# Shaping a nanobody against archease

Target, the protein archease (possibly a single domain): MRWEETEHTADVGIRAYGQTAGELFANAAEGMFSLVADLDGVRPVGEVEVRVTADDAPSLLVKWLSDLLYLHETEHLLFRSFDVRIEGTSLQGKARGEAIDKERHELKLVIKAVTYHRLSVDLERGVAEIIFDI

Starting nanobody: QVQLVESGGGLVQAGDSLRLSCAASGLTPSKYAMGWFRQAPGREREFVASIWWSDGETYGTDSVKGRFAISRDNAKNTMYLQMNSLKPEDTAVYYCAAKKSTSYTNDFDYWGQGTQVTVSS

The two are predicted to dock like this:
């Protein structure tokens, strides 16, 4: 299992899994964008690169997801596949997808922000929990 | 100066297999998403499958999942579409296409002239 939606009353969240930190962060991004759109119809024919640093793993995850969300909002892109490399507190990620096509893409939720609320990243167990502001 | 040349089309029977080739020249495929499209008579051209040359990631539409497989040969700058369990509805002109990896538009930049695939029942 790469990720799953978690139950909340006013917001939406995910729990992501990965055997490595990079896999965990990639699966978290997939989970976030699966809330935004039906990714089955998103063709991975374009690519962006994201580079971020942070003081710890939870902050690094927030920056990673927030940068992708920013690109989605400002460049009108959807992403369906992700490759993440983490060295210490530095992340280099690639996200593949395409421009939003209202005729082909089924949009779902609008995510306003990645939050720190109940945020947890357990690299030893390979599990992260994230709540989004909608 | 980019050229994409399809080959391997033909007439086959339902259930048969066929392998299409797309020879690329004038571009470095690793800087592109490469893909196959098809157009049946009276229908709009539709996306079939794509591959990233750099790491081999593939994507295919639901209509061909499990039957078609896209692949590449880096040494020959050639992309392939292996088509198995062909059905009459797969009858179309098949086009290879290339799109710069950094382009934010959904349009593919370069197109081949196409190869006809006809599947009889």

The site spans the target's loop from D40 to G46, loop residues E98, A99, D101 and R104, strand residues E47, L77, R80, S81 and R96, and the helical E75. Both chains are numbered sequentially, without an antibody numbering scheme. Mutations are always in the binder, and the residues they contact are always the target's.

Every structure and every change in binding here is computed, not measured. Each round is compared with the parent sequence, the best design up to that point.

## CDR2 and CDR3 around target P44 and R96

Round 1 combines S50H and D55N in CDR2. S50 grazes P44 and V45, while D55 forms a salt bridge with R96. In which direction does binding move?

Prediction: Sharply downward, with no reliable pose. Asparagine gives up the charge facing R96, and histidine may crowd the target loop, but the two effects cannot be separated.

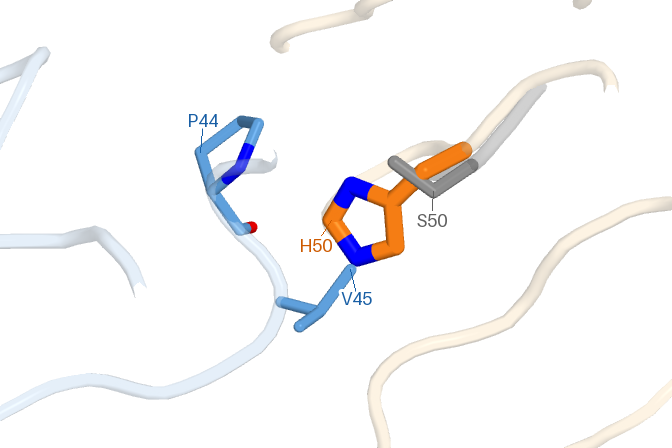
S50H beside target P44 and V45, with the old side chain gray, the new one orange and target residues blue. Only one of the repeated predictions is pictured each time, with dashes for its possible hydrogen bonds; the text goes by what most predictions agree on, which may be fewer bonds.

Round 2 pairs D55R with K99A in CDR3. D55 bridges to R96, and K99 rests against V45 and hydrogen-bonds to its backbone. Does this variant bind more tightly than the parent sequence?

Prediction: No, much more weakly, and its placement is uncertain. Arginine would put a positive charge beside R96, while alanine cannot supply lysine's hydrogen bond.

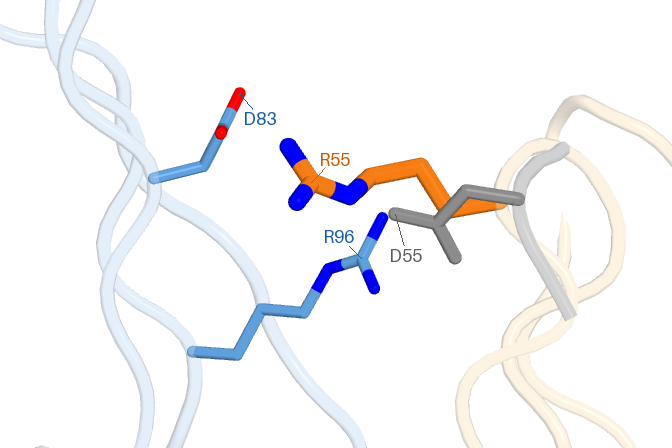
D55R overlaid on the parent pose, with target D83 and R96.

Round 3 brings E57M and N106Y. In CDR2, E57 hydrogen-bonds to S81 and pairs with R96. In CDR3, N106 lies against E98 and A99, bonding to the A99 backbone. Would you keep this variant or drop it?

Prediction: Drop it; binding suffers badly. M57 packs against P44, S81 and R96 without polar bonds, and Y106 moves to V45. The binder's A33 loses V45, and its S54 loses a hydrogen bond to R96. Losing the hold on A99 may contribute.

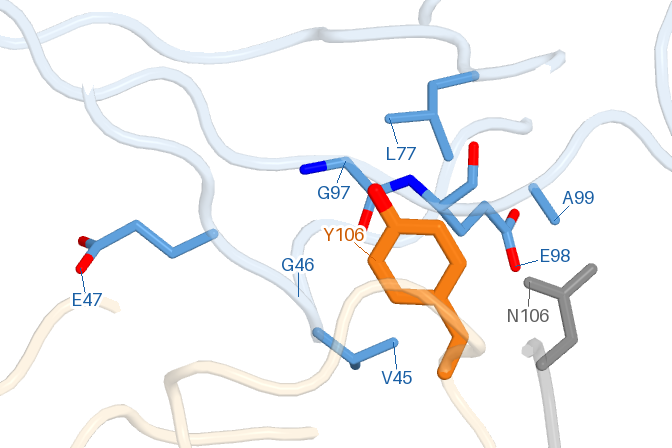
N106Y among target V45, E47, L77, E98 and A99.

Round 4 makes only E57D, shortening the side chain that reaches S81 and R96. Would it help or hurt?

Prediction: Hurt. D57 keeps the salt bridge but misses S81, and the binder's S54 again lets go of R96. Charge alone is evidently not enough, and side-chain shape may matter.

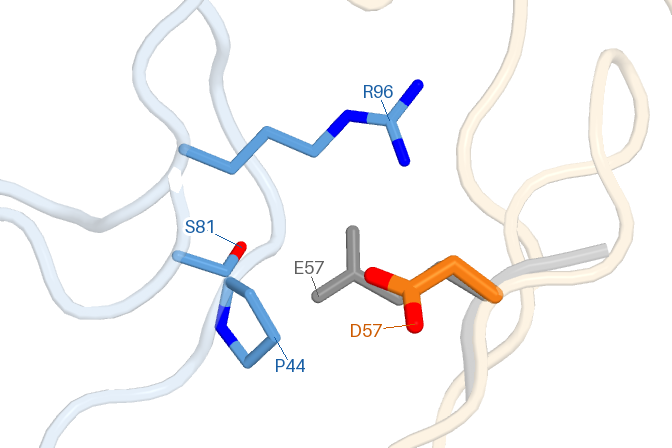
E57D with target P44, S81 and R96.

## The binder's aromatic contacts and their neighbors

Round 5 combines Y59L and Y104E. In CDR2, Y59 hydrogen-bonds to the D40 backbone and lies against R43, P44 and R80. In CDR3, Y104 touches V48 and L77. Is this a stronger binder or a weaker one?

Prediction: A far weaker one, with no dependable pose. Leucine lacks both ring and hydroxyl, and glutamate brings charge to a hydrophobic contact. Either could be costly.

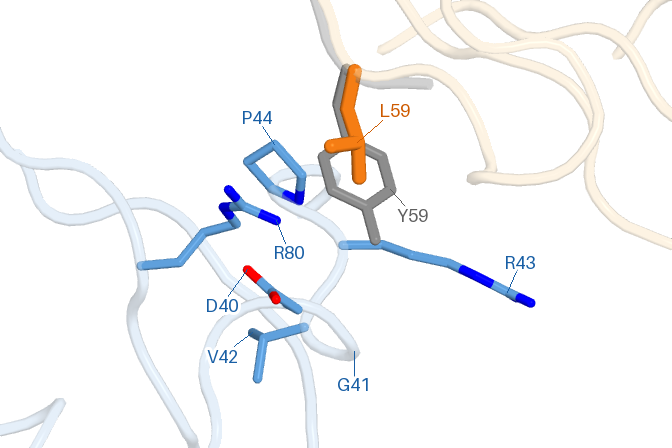
Y59L beside target D40 through P44 and R80.

Round 6 tries Y59R with F108L. Y59 contacts D40, R43, P44 and R80, and F108 in CDR3 leans on V45. Does the variant retain, exceed or fall short of the parent's binding?

Prediction: It falls far short, and the complex cannot be placed reliably. R59 would sit near two target arginines, and leucine may cover V45 less well.

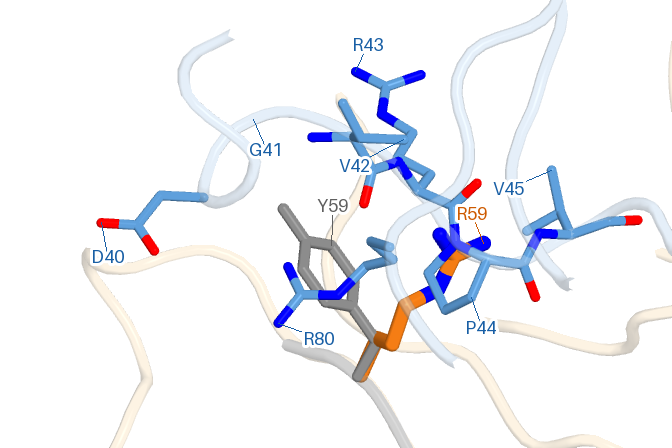
Y59R overlaid on the parent pose, with target D40 through V45 and R80.

Round 7 joins S101F and N106Y in CDR3. S101 makes a backbone-to-backbone hydrogen bond with E47, and N106 contacts E98 and A99. Which way does binding shift?

Prediction: Steeply downward. F101 only brushes G46 and E47, while Y106 packs against and hydrogen-bonds to R43. Both original bonds to target backbone are gone, suggesting that the two rings displace CDR3.

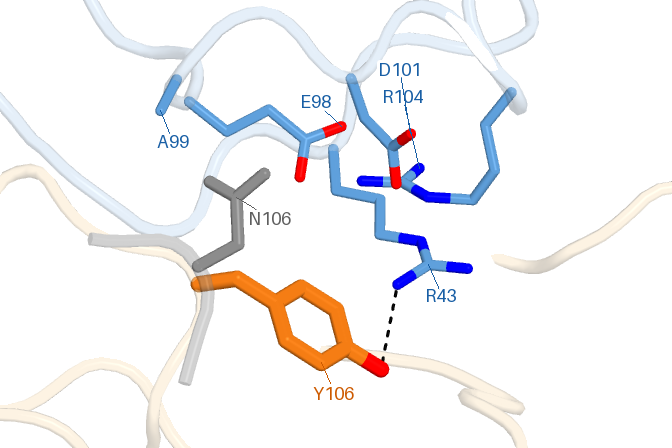
N106Y with target R43, E98, A99, D101 and R104.

Round 8 introduces S54R and F108Y. S54 in CDR2 hydrogen-bonds to R96, and F108 touches V45. Is binding tighter than with the parent sequence?

Prediction: No, it is weaker. R54 gains a salt bridge to E47 but sits near the positive K94 and R96, and Y108 scarcely reaches V45. The binder's Y104 gains contacts from G46 through V48, while N106 loses its bond to A99. Repulsion and looser packing may outweigh the gains.

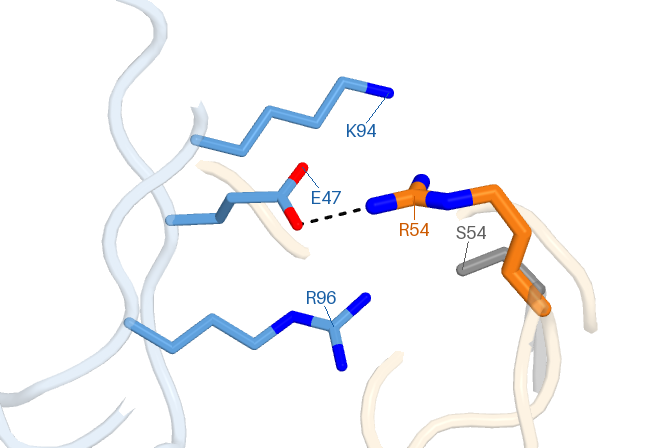
S54R with target E47, K94 and R96.

Round 9 pairs D55W with N106V, replacing the salt-bridge partner of R96 and a residue that contacts E98 and A99. Keep it or drop it?

Prediction: Drop it; binding falls steeply and no clear pose emerges. Tryptophan cannot form the salt bridge, and valine's side chain cannot hydrogen-bond, so both are plausible causes.

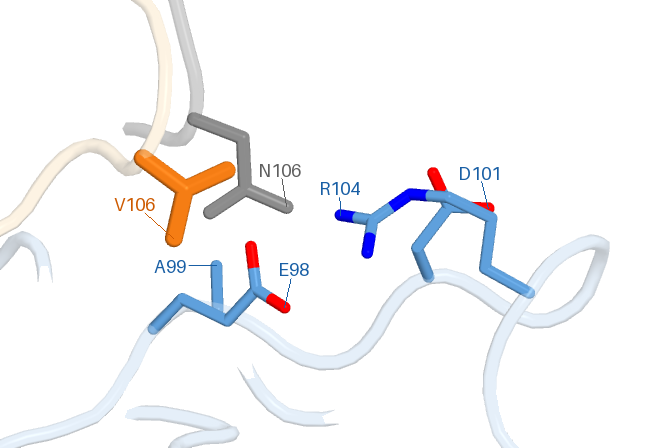
N106V overlaid on the parent pose, with target E98, A99, D101 and R104.

Round 10 makes Y59M alone, at the tyrosine that bonds to D40 and fits against R43, P44 and R80. Does it help or hurt?

Prediction: It hurts greatly, leaving the pose uncertain. A flexible hydrophobic chain apparently cannot replace the flat ring and its hydroxyl. The loss of tyrosine may therefore be enough to explain rounds 5 and 6.

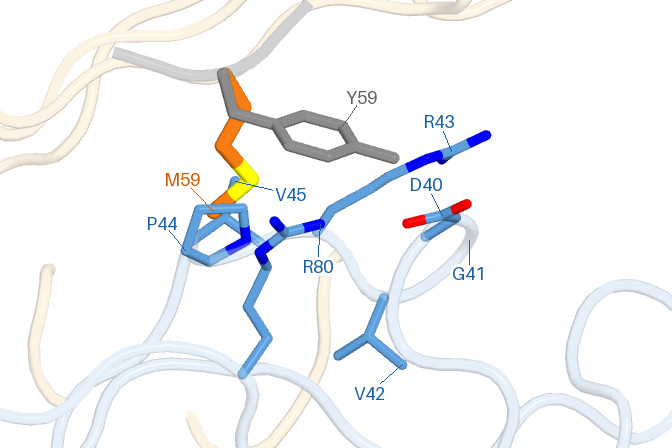
Y59M overlaid on the parent pose, with target D40 through V45 and R80.

## Along the target's strands

Round 11 combines E57L and T102V. E57 bonds to S81 and R96, while T102 in CDR3 just brushes E47. Which describes the variant better, stronger or weaker?

Prediction: Neither; it binds about equally, and the parent sequence stays. L57 packs on P44, V102 remains peripheral, and the binder's S54 loses its bond to R96. The polar bonds of E57 thus seem replaceable, perhaps by leucine's packing, though T102V could be compensating.

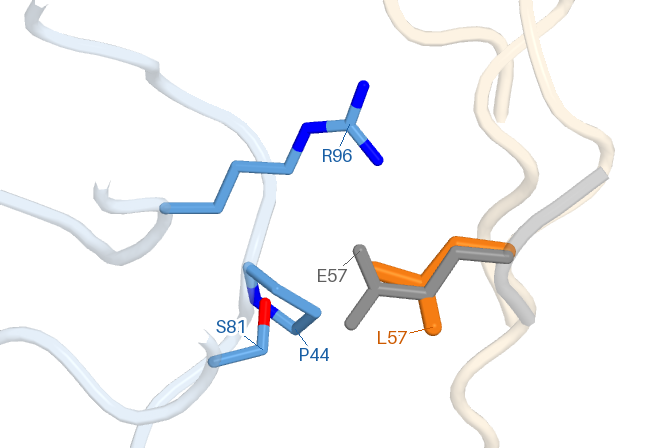
E57L with target P44, S81 and R96.

Round 12 makes W52I in CDR2. W52 hydrogen-bonds to the P44 backbone and spreads across P44, V45, G46, E47 and R96. Does the variant match, exceed or fall short of the parent?

Prediction: It exceeds it, and W52I enters the parent sequence. I52 touches only V45 and R96. The binder's S54 loses its bond to R96, while S101 gains packing against E47. Lost contacts do not explain a gain, but a smaller side chain may let CDR3 settle closer.

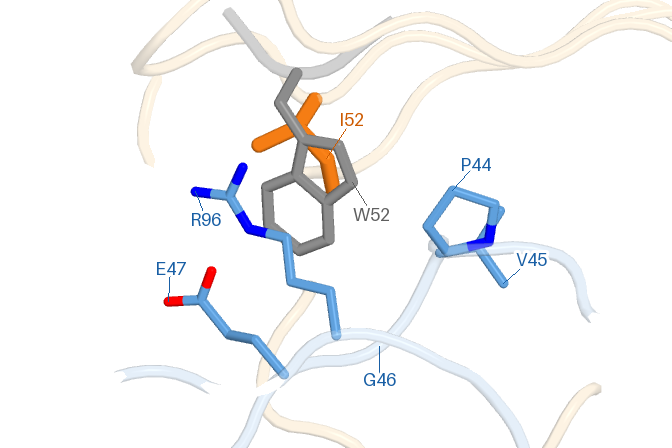
W52I with target P44 through E47 and R96.

## CDR3 between target E47 and A99, with CDR1 and CDR2

Round 13 pairs Y104F with N106P. Y104 now touches V48, E75 and L77, and N106 rests on A99 and bonds to its backbone. Does binding go up or down?

Prediction: Down. F104 packs widely, against G46, E47, V48, L77, F79, G97 and E98, and forms a backbone hydrogen bond with A99. P106 makes no lasting contact. Proline lacks a hydrogen-bond donor and restricts the loop, which may cancel any benefit from the ring.

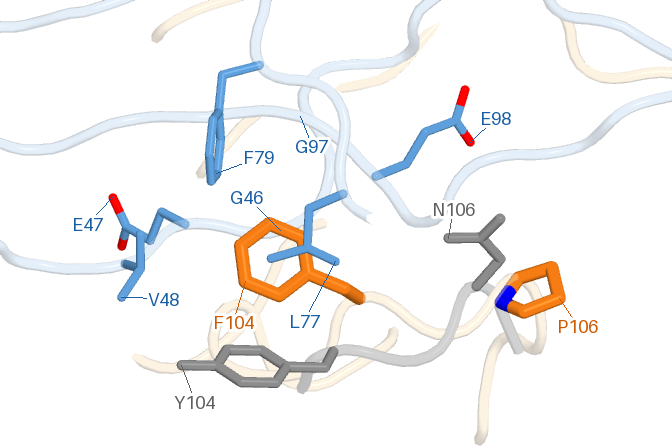
Y104F and N106P, with target G46 through V48, L77, F79, G97 and E98.

Round 14 tries Y59S and Y104E. Y59 bonds to D40 and lies along V42, R43, P44 and R80, while Y104 meets V48, E75 and L77. Does this variant bind more tightly?

Prediction: No, far less tightly. S59 keeps only P44, and E104 hardly touches A99. Serine's hydroxyl is probably too short a reach from D40, and the target's acidic residues may repel glutamate.

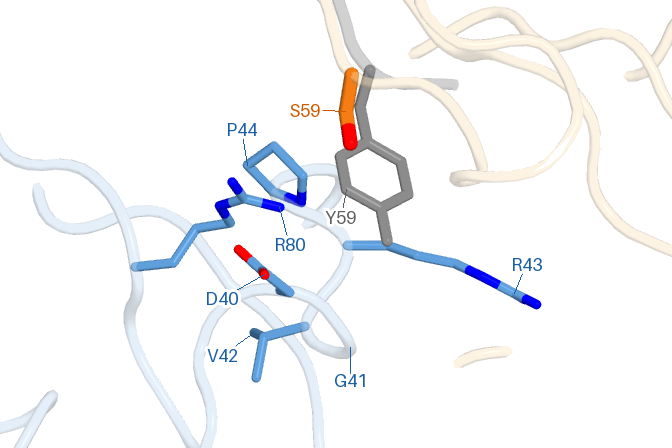
Y59S with target D40 through P44 and R80.

Round 15 combines Y104F and T105S. Y104 contacts V48, E75 and L77, whereas T105 has no stable partner. Would you keep the pair?

Prediction: Keep it; binding improves, and both mutations join the parent sequence. F104 makes the same broad contacts as in round 13, and S105 stays clear of the target. The binder's N106 trades packing on A99 for a hydrogen bond to E98. The comparison casts suspicion on proline in round 13, although T105S may also help indirectly.

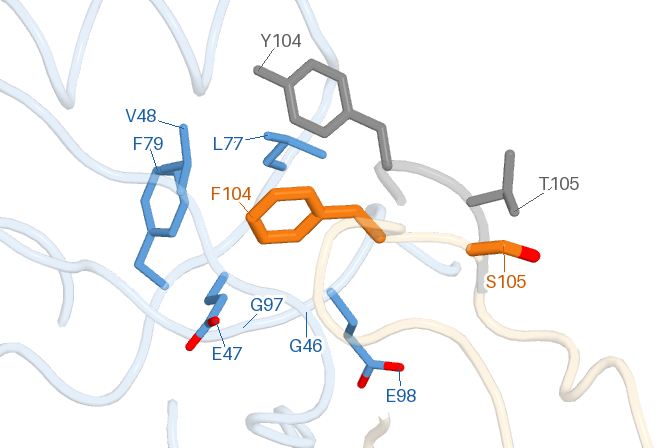
Y104F and T105S, with target G46 through V48, L77, F79, G97 and E98.

Round 16 introduces S101L and F104N. S101 packs against E47 and hydrogen-bonds to it, including backbone to backbone. F104 fills the patch around V48, L77 and F79 and bonds to the A99 backbone. Would the pair help or hurt?

Prediction: Help, and both mutations are carried forward. L101 keeps the backbone bond and packs on G46 and E47, while N104 hydrogen-bonds to E75. Elsewhere in the binder, Y59 picks up V42, I52 loses V45, and N106 swaps its E98 bond for packing on A99. Leucine may fit the strand edge well, but the contacts do not explain why so much ring packing can be spared, and neither mutation can be credited alone.

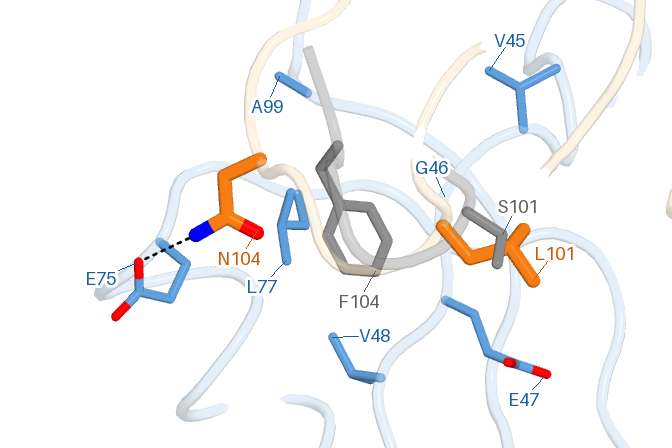
F104N and S101L, with target V45 through V48, E75, L77 and A99.

Round 17 pairs A33W in CDR1 with N106Y. A33 touches V45, and N106 packs against and bonds to A99. Is the result a stronger or a weaker binder?

Prediction: A much weaker one, with no trustworthy pose. Tryptophan may not fit where alanine meets V45, and tyrosine at 106 has already failed to hold A99 twice.

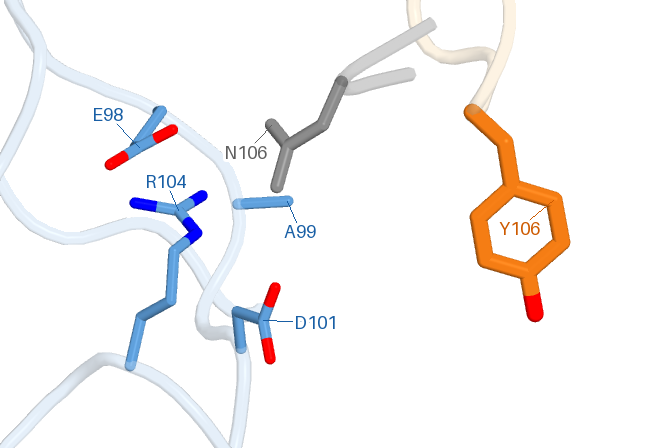
N106Y overlaid on the parent pose, with target E98, A99, D101 and R104.

Round 18 combines I52F and N106P. I52 rests on R96, and N106 holds A99. Does the variant retain, exceed or fall short of the parent's binding?

Prediction: It falls far short. F52 covers P44 through E47 and R96, much as tryptophan did, and P106 only skims A99. The binder's N104 gains L77, but E57 loses P44, L101 loses G46, and K99 loses its bond to the V45 backbone. The ring may crowd its neighbors, though proline could account for much of the loss.

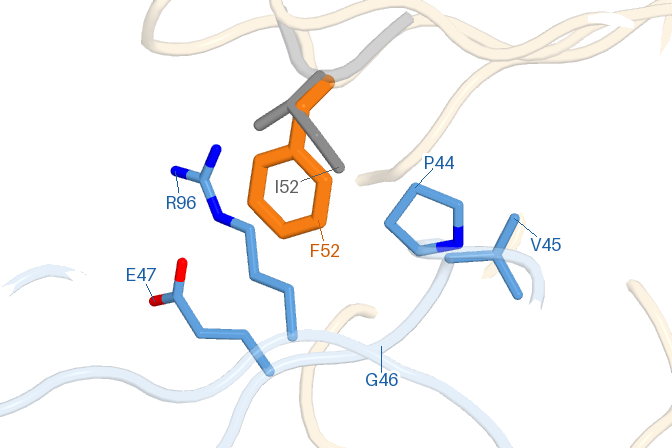
I52F with target P44 through E47 and R96.

## The whole interface

The best design comes from round 16 and carries W52I, S101L, Y104N and T105S. It is predicted to bind far better than the starting nanobody, with a confidently modelled interface.

Final sequence: QVQLVESGGGLVQAGDSLRLSCAASGLTPSKYAMGWFRQAPGREREFVASIIWSDGETYGTDSVKGRFAISRDNAKNTMYLQMNSLKPEDTAVYYCAAKKLTSNSNDFDYWGQGTQVTVSS

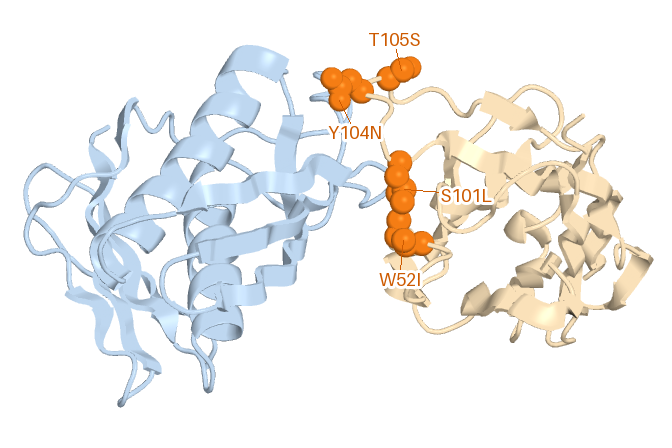
The final complex, with the target pale blue, the binder pale orange and side chains that differ from the start shown as orange spheres.

The predictions favor a binder that wraps the target's D40 to G46 loop. Tyrosine at binder position 59 has the clearest support, with its ring along V42, R43, P44 and R80 and a hydrogen bond to the D40 backbone. The binder's F47 meets R43, while its small A33, K99 and aromatic F108 surround V45, although none of these is varied alone.

Facing the target's R96, the predictions favor isoleucine over tryptophan at binder position 52, and an acidic D55 alongside it. Position 57 takes glutamate, or leucine when paired with T102V, but does worse with aspartate.

In CDR3, the favored combination has L101 bonded through its backbone to the target's E47, N104 reaching E75, and N106 holding the A99 backbone. Position 104 also accommodates a phenylalanine packed near V48 and L77. Every variant replacing D55 or N106 is predicted to bind worse, though each carries a second mutation. With that same caveat, the predictions argue against positive charge near the target's R96, glutamate at binder position 104, and bulky rings at 33 or 101.